# Designing a minibinder for an SMI1/KNR4 family protein

A lone histidine sits among acidic and hydrophobic side chains at the modelled binding site of the target, an SMI1/KNR4 family protein from Bacillaceae. All structures and binding effects here were computed, and only experiments could confirm them.

Target: MMLDEIEDYFEITVKSILKSLSEANNTNNTEIYYYGSKVKYGFNFKEGATDTELRNFETKIGYKIPNDYKEFLQYTNGLEFQNDDAKILDIKEILESYEIFDYPEHMIIIATSLSSQLHIAINLLSSENDNNIYVVDPIADDYFMSIKSNFTEFLNRFLSCYGSDYWNWGLDSSDKVLKIEE

Starting binder: MNPEIREVVDRVIRDLIEEHMEYKGQPREFMVKVEVTLDDGSKYVVIMYVFLNFLKDGSVQVRKKVKVKQIPN

Computed backbone of the complex, before any changes:
């Protein structure tokens, strides 16, 4: 596999990821191995957010959201995993999360991963084109750990692993007793 | 935490465990809101995040976060 072919031919965009996923979703028969078992691989798409809903969202949170994340919300306002082990939150769910979680205003929670017991957040103060995706334990919510990704990279990997904590996959399996989030 | 509110929290968690025991080996999370009137007549909204992980040995791991807001009379 050549790097030039990846960059020129297989440009990864939010729209390309979601279009491919929507097309696969229509077959009803996709299965993957997930924690050692065969499971159905499927997602429930929602209506895309309107320009008005996006402007209202940014006004309510007081920050601009990254362009790739805005493109996601325009395509689908949230995304549900059919196995219920993860989800990408819609705007309403994001705003409701502040009722229970004391997250900084610049950290919006955008996804949940039940298998890892983590929430995924965007840091709205980060530069627009780098490392703005973080993870946090929703119970011990005093530490956000960068996973050194932008939203597009996160989306591609998170959907591909059906909501697993892929950012931990570089660790030795004997070291998984060690806690990452401290 | 006020003991009357803690009793409500514990009851909600027990009810969630009983209702969802069939999800063994698969974790679940819940967001629950409950209104509580204390013995002195004061009213509160109890907002809970509850994480349940049903283990194969029949036990359940429980993690929670609770926020309490007073409702004006």
């Amino acid at each position: 596999m050549m790097l030039d072919e990846i960059e020129d031919y297989f440009e990864i965009t939010v729209k390309s990821i979601l279009k491919s996923l929507s097309e696969a979703n229509n077959t009803n028969n996709t299965e993957i191995y997930y924690y050692g078992s065969k499971v159905k691989y499927g997602f429930n798409f929602k209506e895309g957010a309107t320009d008005t809903e996006l402007r209202n969202f940014e006004t309510k949170i007081g920050y601009k959201i990254p362009n790739d994340y805005k493109e996601f919300l325009q395509y689908t306002n949230g995304l549900e995993f059919q196995n219920d082990d993860a989800k990408i939150l819609d705007i309403k769910e994001i705003l409701e999360s502040y009722e229970i979680f004391d997250y900084p205003e610049h950290m919006i929670i955008i996804a949940t991963s039940l298998s890892s017991q983590l929430h995924i957040a965007i840091n709205l103060l980060s530069s627009e084109n780098d490392n703005n995706i973080y993870v946090v334990d929703p119970i011990a919510d005093d530490y956000f750990m960068s996973i050194k990704s932008n939203f597009t990279e996160f989306l591609n990997r998170f959907l591909s692993c059906y909501g697993s904590d892929y950012w931990n996959w570089g660790l030795d399996s004997s070291d998984k007793v060690l806690k990452i989030e401290e | 935490m006020n003991p009357e509110i803690r009793e409500v929290v514990d009851r909600v968690i027990r009810d969630l465990i009983e209702e969802h025991m069939e999800y063994k080996g698969q974790p679940r999370e819940f967001m629950v809101k409950v209104e509580v009137t204390l013995d002195d007549g004061s009213k509160y909204v109890v907002i809970m995040y509850v994480f349940l992980n049903f283990l194969k040995d029949g036990s359940v791991q429980v993690r929670k976060k609770v926020k309490v807001k007073q409702i004006p009379n």

The 73-residue binder met the target with three strands. Below, residues numbered above 73 are the target's, and the rest are the binder's. Each mutant was made from and compared with the working design, the best so far, and its swaps were kept only where stated.

## Mutant 1

Methionine 31 to isoleucine changed a first-strand contact with target Ile100. Arginine 63 to proline replaced a third-strand residue that hydrogen-bonded to Gln117, paired with Asp137 and lay against Ile139. The predicted loss was large, and no reliable pose emerged. Proline probably both removed those contacts and distorted the strand.

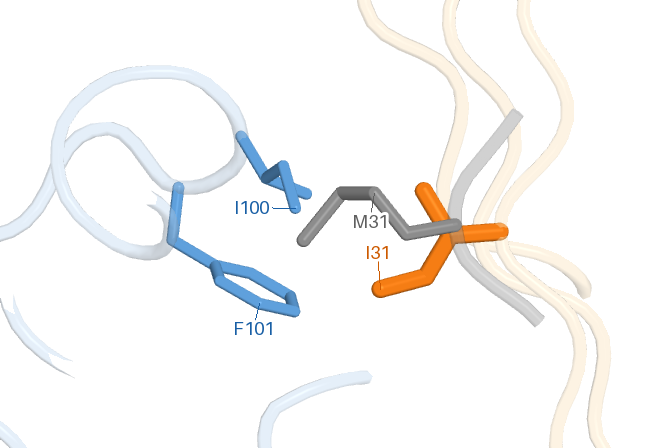
Methionine 31 to isoleucine near Ile100 and Phe101, with the old side chain gray, the new one orange and target residues blue. These views use one predicted model apiece and draw its polar contacts as dashes; the discussion ignores those that don't recur across predictions.

## Mutant 2

Arginine 63 to aspartate changed Asp137's partner, while lysine 64 to phenylalanine changed a residue that grazed Ile139. This was a far poorer predicted binder, with no dependable placement. Repulsion between the two aspartates may have contributed.

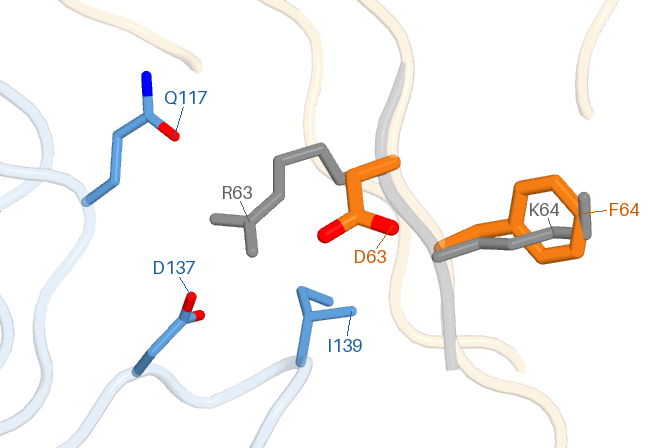
Arginine 63 to aspartate and lysine 64 to phenylalanine, overlaid on the earlier pose near Gln117, Asp137 and Ile139.

## Mutant 3

Glutamine 26 to lysine replaced a residue hydrogen-bonded to Asp85 and the Asn83 backbone, and asparagine 53 to serine altered a marginal contact with Gln117. Predicted binding was about unchanged. Lys26 kept the backbone bond and formed a salt bridge with Asp85, apparently an even trade.

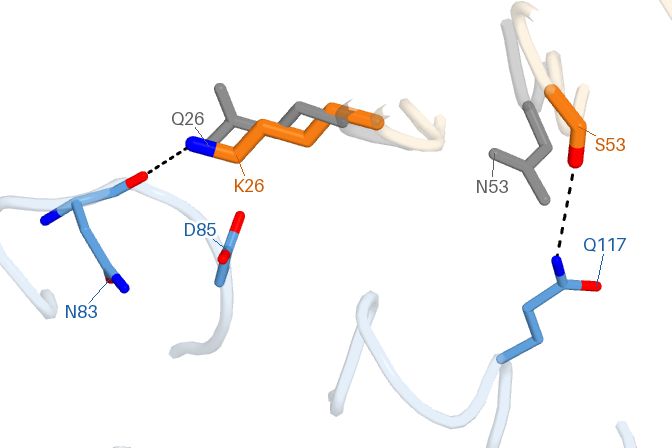
Glutamine 26 to lysine and asparagine 53 to serine, with Asn83, Asp85 and Gln117.

## Mutant 4

Arginine 28 to lysine, at a position brushing Asp84 and Leu114, accompanied arginine 63 to aspartate opposite Asp137. The pair was predicted to be very harmful and left the pose uncertain. The charge reversal at 63 seemed a likelier cause than the conservative swap at 28.

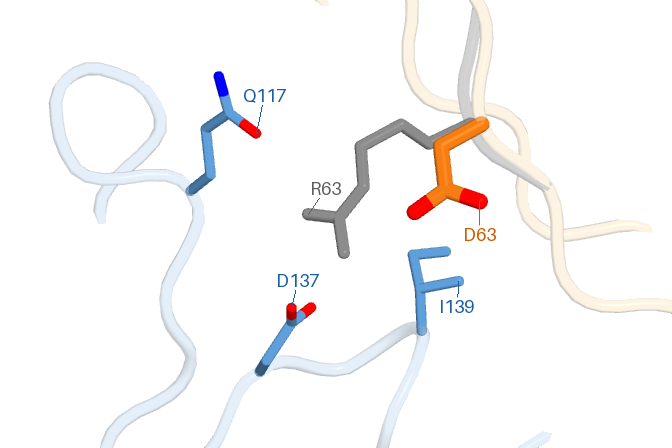
Arginine 63 to aspartate, overlaid on the earlier pose beside Gln117, Asp137 and Ile139.

## Mutant 5

Methionine 31 to tryptophan enlarged the residue against Ile100, and phenylalanine 51 to tyrosine added a hydroxyl to a second-strand ring touching Leu114 and Gln117. This far better predicted binder became the working design. Trp31 spread across helical Glu96, Ser97 and Ile100 and neighbouring Phe101, while Tyr51 hydrogen-bonded to the Leu114 backbone. The broad indole ring probably buried more surface, though either swap could have contributed.

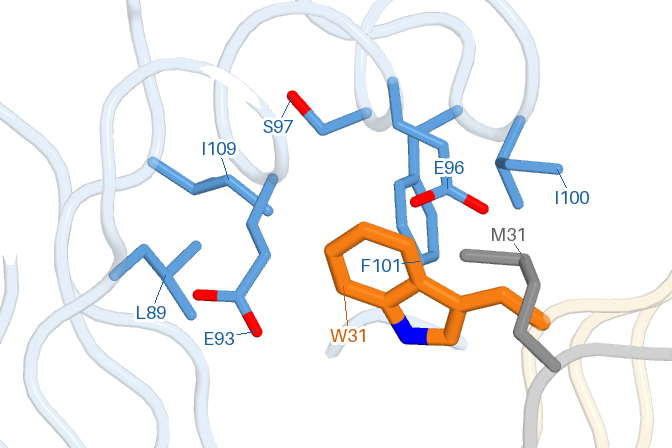
Methionine 31 to tryptophan, with target residues including Glu96, Ser97, Ile100 and Phe101.

## Mutant 6

Valine 32 to alanine trimmed a residue that skimmed Ile100, and arginine 63 to alanine trimmed the one reaching Gln117, Asp137 and Ile139. A large predicted loss followed, without a trustworthy pose. Alanine brings neither charge nor a kink, suggesting that losing arginine's contacts was itself costly.

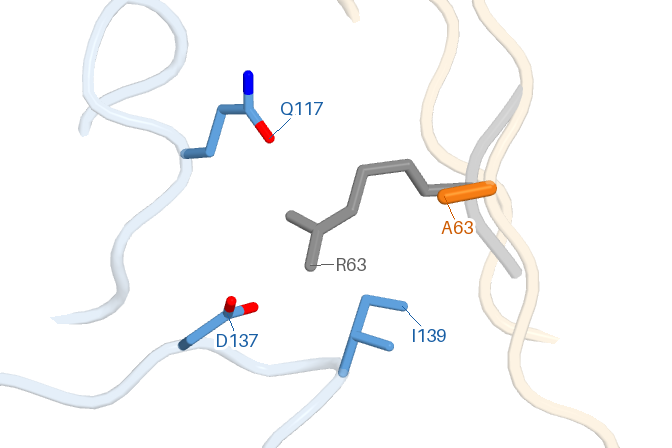
Arginine 63 to alanine, superimposed on the earlier pose with Gln117, Asp137 and Ile139.

## Mutant 7

Isoleucine 47 to tyrosine changed a second-strand contact with Ile100, and tyrosine 51 to phenylalanine removed the hydroxyl bonded to Leu114. The swaps were predicted to be harmless but offered no advantage. Tyr47 touched Glu99 and Ile100, and Phe51 still met Gln117, so the lost hydrogen bond appeared dispensable.

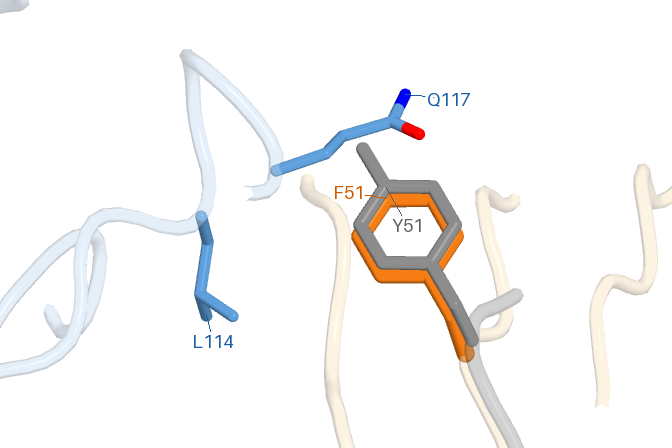
Tyrosine 51 to phenylalanine beside Leu114 and Gln117.

## Mutant 8

Tryptophan 31 to glutamine replaced the ring covering the target helix, alongside lysine 64 to valine at the fringe of Ile139. The result was a much poorer predicted binder. Gln31 reached only Ile100, Val64 stayed peripheral, and hydrogen bonds to His119 and Ile139 disappeared elsewhere. A smaller, polar side chain probably could not cover the patch.

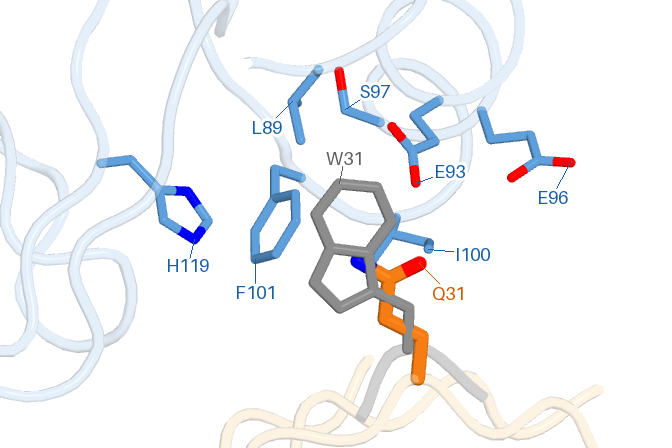
Tryptophan 31 to glutamine near Glu96, Ser97, Ile100 and Phe101.

## Mutant 9

Proline 27 to lysine and isoleucine 47 to arginine changed residues resting on Leu114 and Ile100, respectively. They gave a predicted gain, and both entered the working design. Lys27 still touched Leu114. Arg47 kept its Ile100 contact, hydrogen-bonded to that residue's backbone and formed a salt bridge with Asp102. Added positive charge plausibly suited this acidic surface, although neither swap was tested alone.

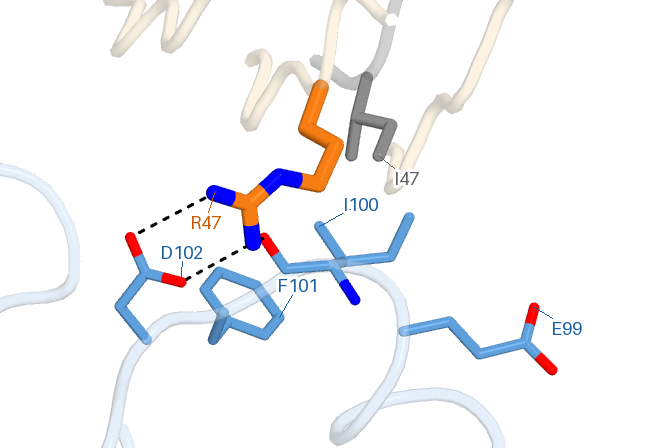
Isoleucine 47 to arginine with Glu99, Ile100, Phe101 and Asp102.

## Mutant 10

Glutamate 29 to glutamine neutralized a residue touching Thr112 and Leu114 and hydrogen-bonded to His119, the site's histidine. Arginine 63 to leucine neutralized Asp137's partner. The predicted loss was large, with no convincing pose. Leucine cannot supply arginine's polar interactions, a likely cause that left the effect at 29 unresolved.

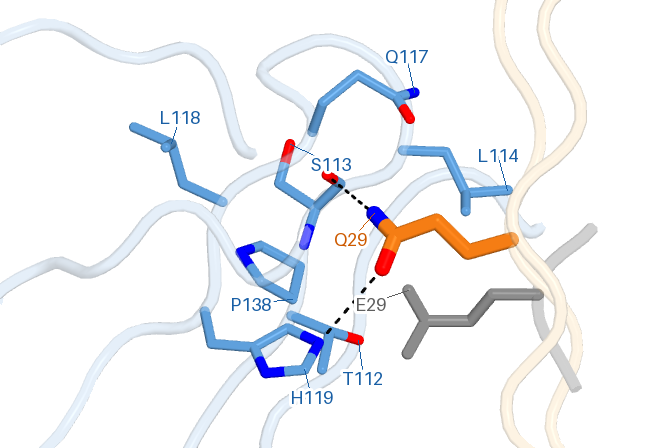
Glutamate 29 to glutamine among target residues including Thr112, Leu114 and His119.

## Mutant 11

Tryptophan 31 to methionine changed the ring spanning the helix and now His119, while arginine 47 to tyrosine changed a partner of Ile100 and Asp102. Together they were predicted to be strongly harmful. Met31 lost Glu96 and His119, and Tyr47 lay against Glu99 and Ile100 without arginine's polar bonds. Both losses may have mattered.

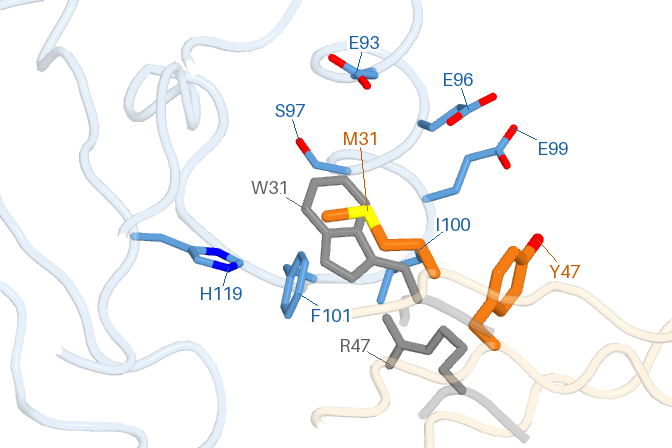
Tryptophan 31 to methionine and arginine 47 to tyrosine near Glu96, Glu99, Ile100 and His119.

## Mutant 12

Tyrosine 51 to phenylalanine, against Leu114 and Gln117, came with proline 72 to glutamate in a loop lacking steady target contact. Predicted binding stayed level. Phe51 kept both contacts and Glu72 gained none, suggesting that the ring sufficed and that tryptophan had driven the predicted gain in mutant 5.

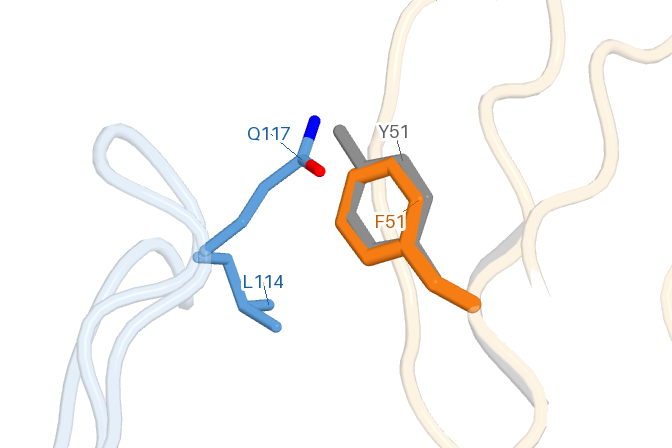
Tyrosine 51 to phenylalanine with Leu114 and Gln117.

## Mutant 13

Valine 32 to phenylalanine enlarged a residue scarcely touching Ile100, and lysine 67 to tyrosine replaced one that formed salt bridges with Asp102 and Asp141. This was a far poorer predicted binder and could not be placed reliably. Lost charge pairing or crowding at 32 could have been responsible.

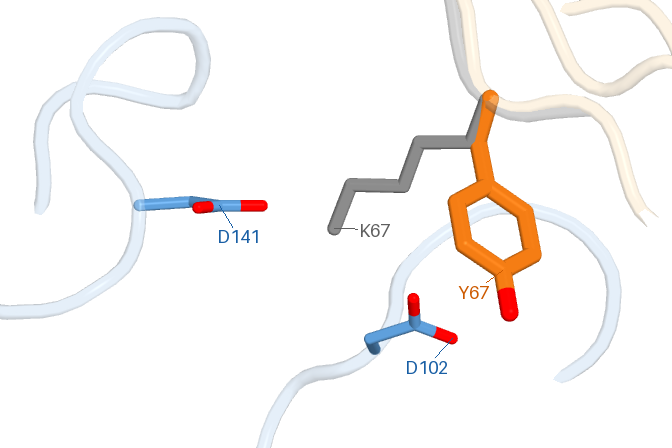
Lysine 67 to tyrosine, overlaid on the earlier pose near Asp102 and Asp141.

## Mutant 14

Arginine 28 to alanine and lysine 33 to glutamine changed residues that by now only grazed the target, the former at Leu114 and the latter at Glu99 and Ile100. The predicted loss was large. Those faint contacts persisted, and Arg47's backbone hydrogen bond shifted from Ile100 to Glu99. The contacts explained little, though removing two positive charges may have mattered.

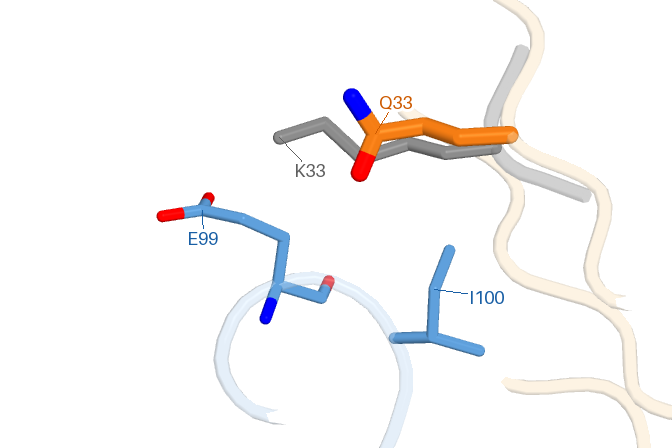
Lysine 33 to glutamine beside Glu99 and Ile100.

## Mutant 15

Lysine 27 to proline, against Leu114, and tryptophan 31 to methionine, over the helix, restored two starting residues. The combination was predicted to be very harmful. Pro27 still met Leu114, but Met31 held only Ile100 and Phe101, and Arg47 lost its backbone hydrogen bond. Reduced coverage at 31 was the likelier cause.

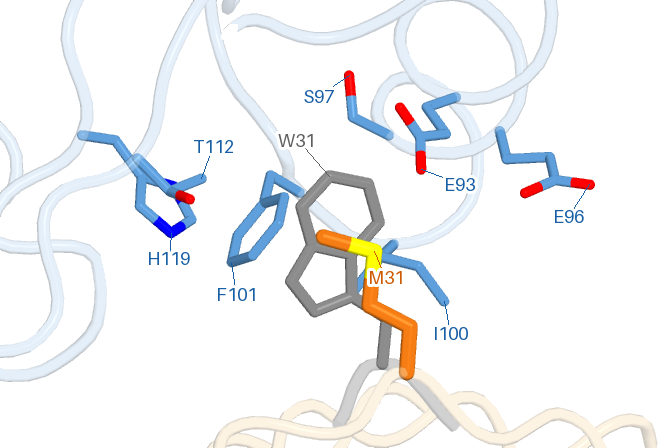
Tryptophan 31 to methionine near Glu96, Ser97, Ile100, Phe101 and His119.

## Mutant 16

Lysine 24 to proline, in a loop without lasting target contact, joined tryptophan 31 to methionine at the helix patch. A large predicted loss resulted. Pro24 stayed out of the interface, while Met31 missed Glu96 and His119. This again pointed to tryptophan's breadth, although proline might have altered the loop.

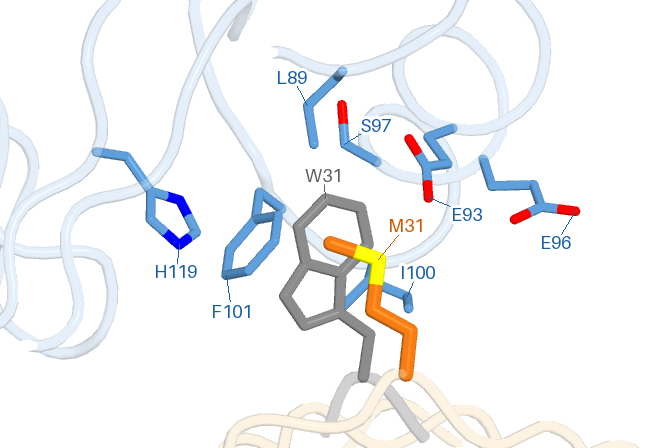
Tryptophan 31 to methionine, with Leu89, Glu96, Ile100 and His119 among the target residues.

## Mutant 17

Tryptophan 31 to leucine changed the helix contact, and lysine 65 to tyrosine replaced a residue that touched Ile139 and hydrogen-bonded to its backbone. The mutant was a much poorer predicted binder. Leu31 lost Phe101 and His119. Tyr65 met Ile100 and Phe101 and bonded to Asp102, while the Arg47–Asp102 and Lys67–Asp141 salt bridges vanished. Thinner packing and disturbed charge pairing probably both contributed.

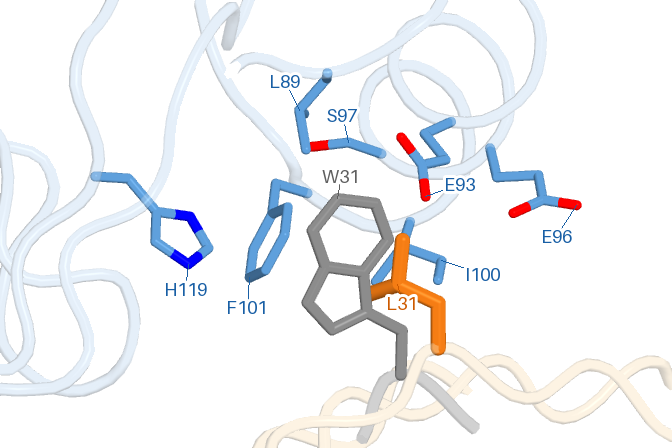
Tryptophan 31 to leucine near Glu96, Ser97, Ile100, Phe101 and His119.

## Mutant 18

Arginine 47 to alanine shortened a partner of Ile100 and Asp102, and lysine 65 to isoleucine replaced the residue bonded to Ile139. The swaps brought a large predicted loss. Ala47 still touched Ile100, and Ile65 nestled against Phe101, Pro138 and Ile139, but both positions lost their polar bonds. Hydrophobic contact apparently could not compensate.

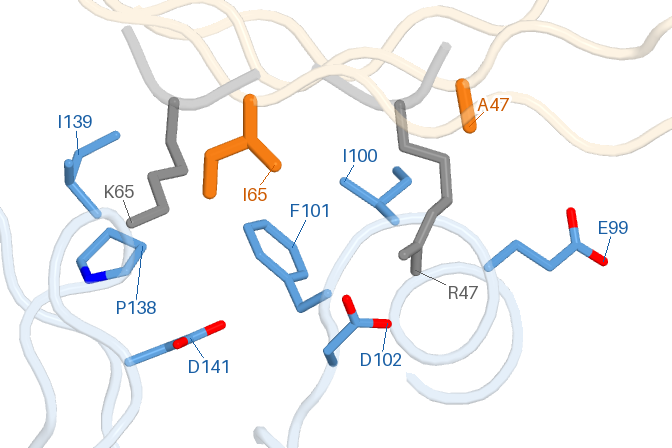
Lysine 65 to isoleucine and arginine 47 to alanine near Ile100, Phe101, Asp102, Pro138 and Ile139.

## What the target wants from a binder

Mutant 9 was the best overall and a far better predicted binder than the start. It carried four swaps, giving Lys27, Trp31, Arg47 and Tyr51.

Final binder: MNPEIREVVDRVIRDLIEEHMEYKGQKREFWVKVEVTLDDGSKYVVRMYVYLNFLKDGSVQVRKKVKVKQIPN

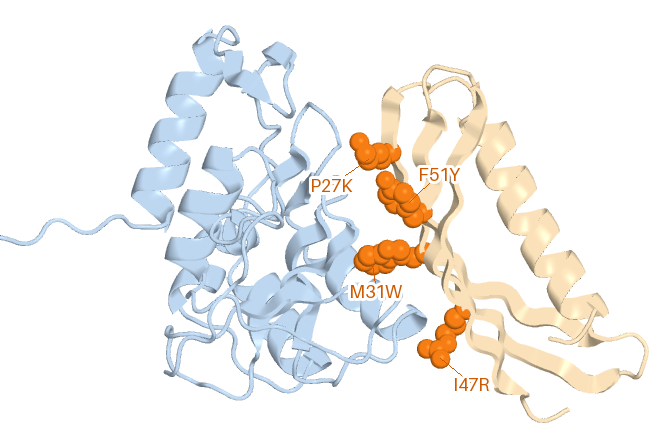
The final complex, with the target pale blue, the binder pale orange and side chains differing from the start as orange spheres.

The predictions favored a broad aromatic side chain at binder position 31, with tryptophan covering target Glu96, Ser97, Ile100, Phe101 and His119. At 51, either phenylalanine or tyrosine served against Leu114 and Gln117. Tyr49 lay against Phe101, His119, Pro138 and Ile139, and Glu29 bonded to His119, but the former was never varied and the latter never alone.

Around this packing, they favored long, positive side chains facing the target's acidic loops: Arg63 at Asp137, Arg47 at Asp102, Lys67 at Asp102 and Asp141, and Lys65 at the Ile139 backbone. Extra charge was no guarantee, as the mutant carrying Lys26 showed.

Because swaps came in pairs, these preferences remain inferences. The predictions argued most consistently against replacing Arg63 or shrinking Trp31, and also against trading the other basic interface residues for neutral ones.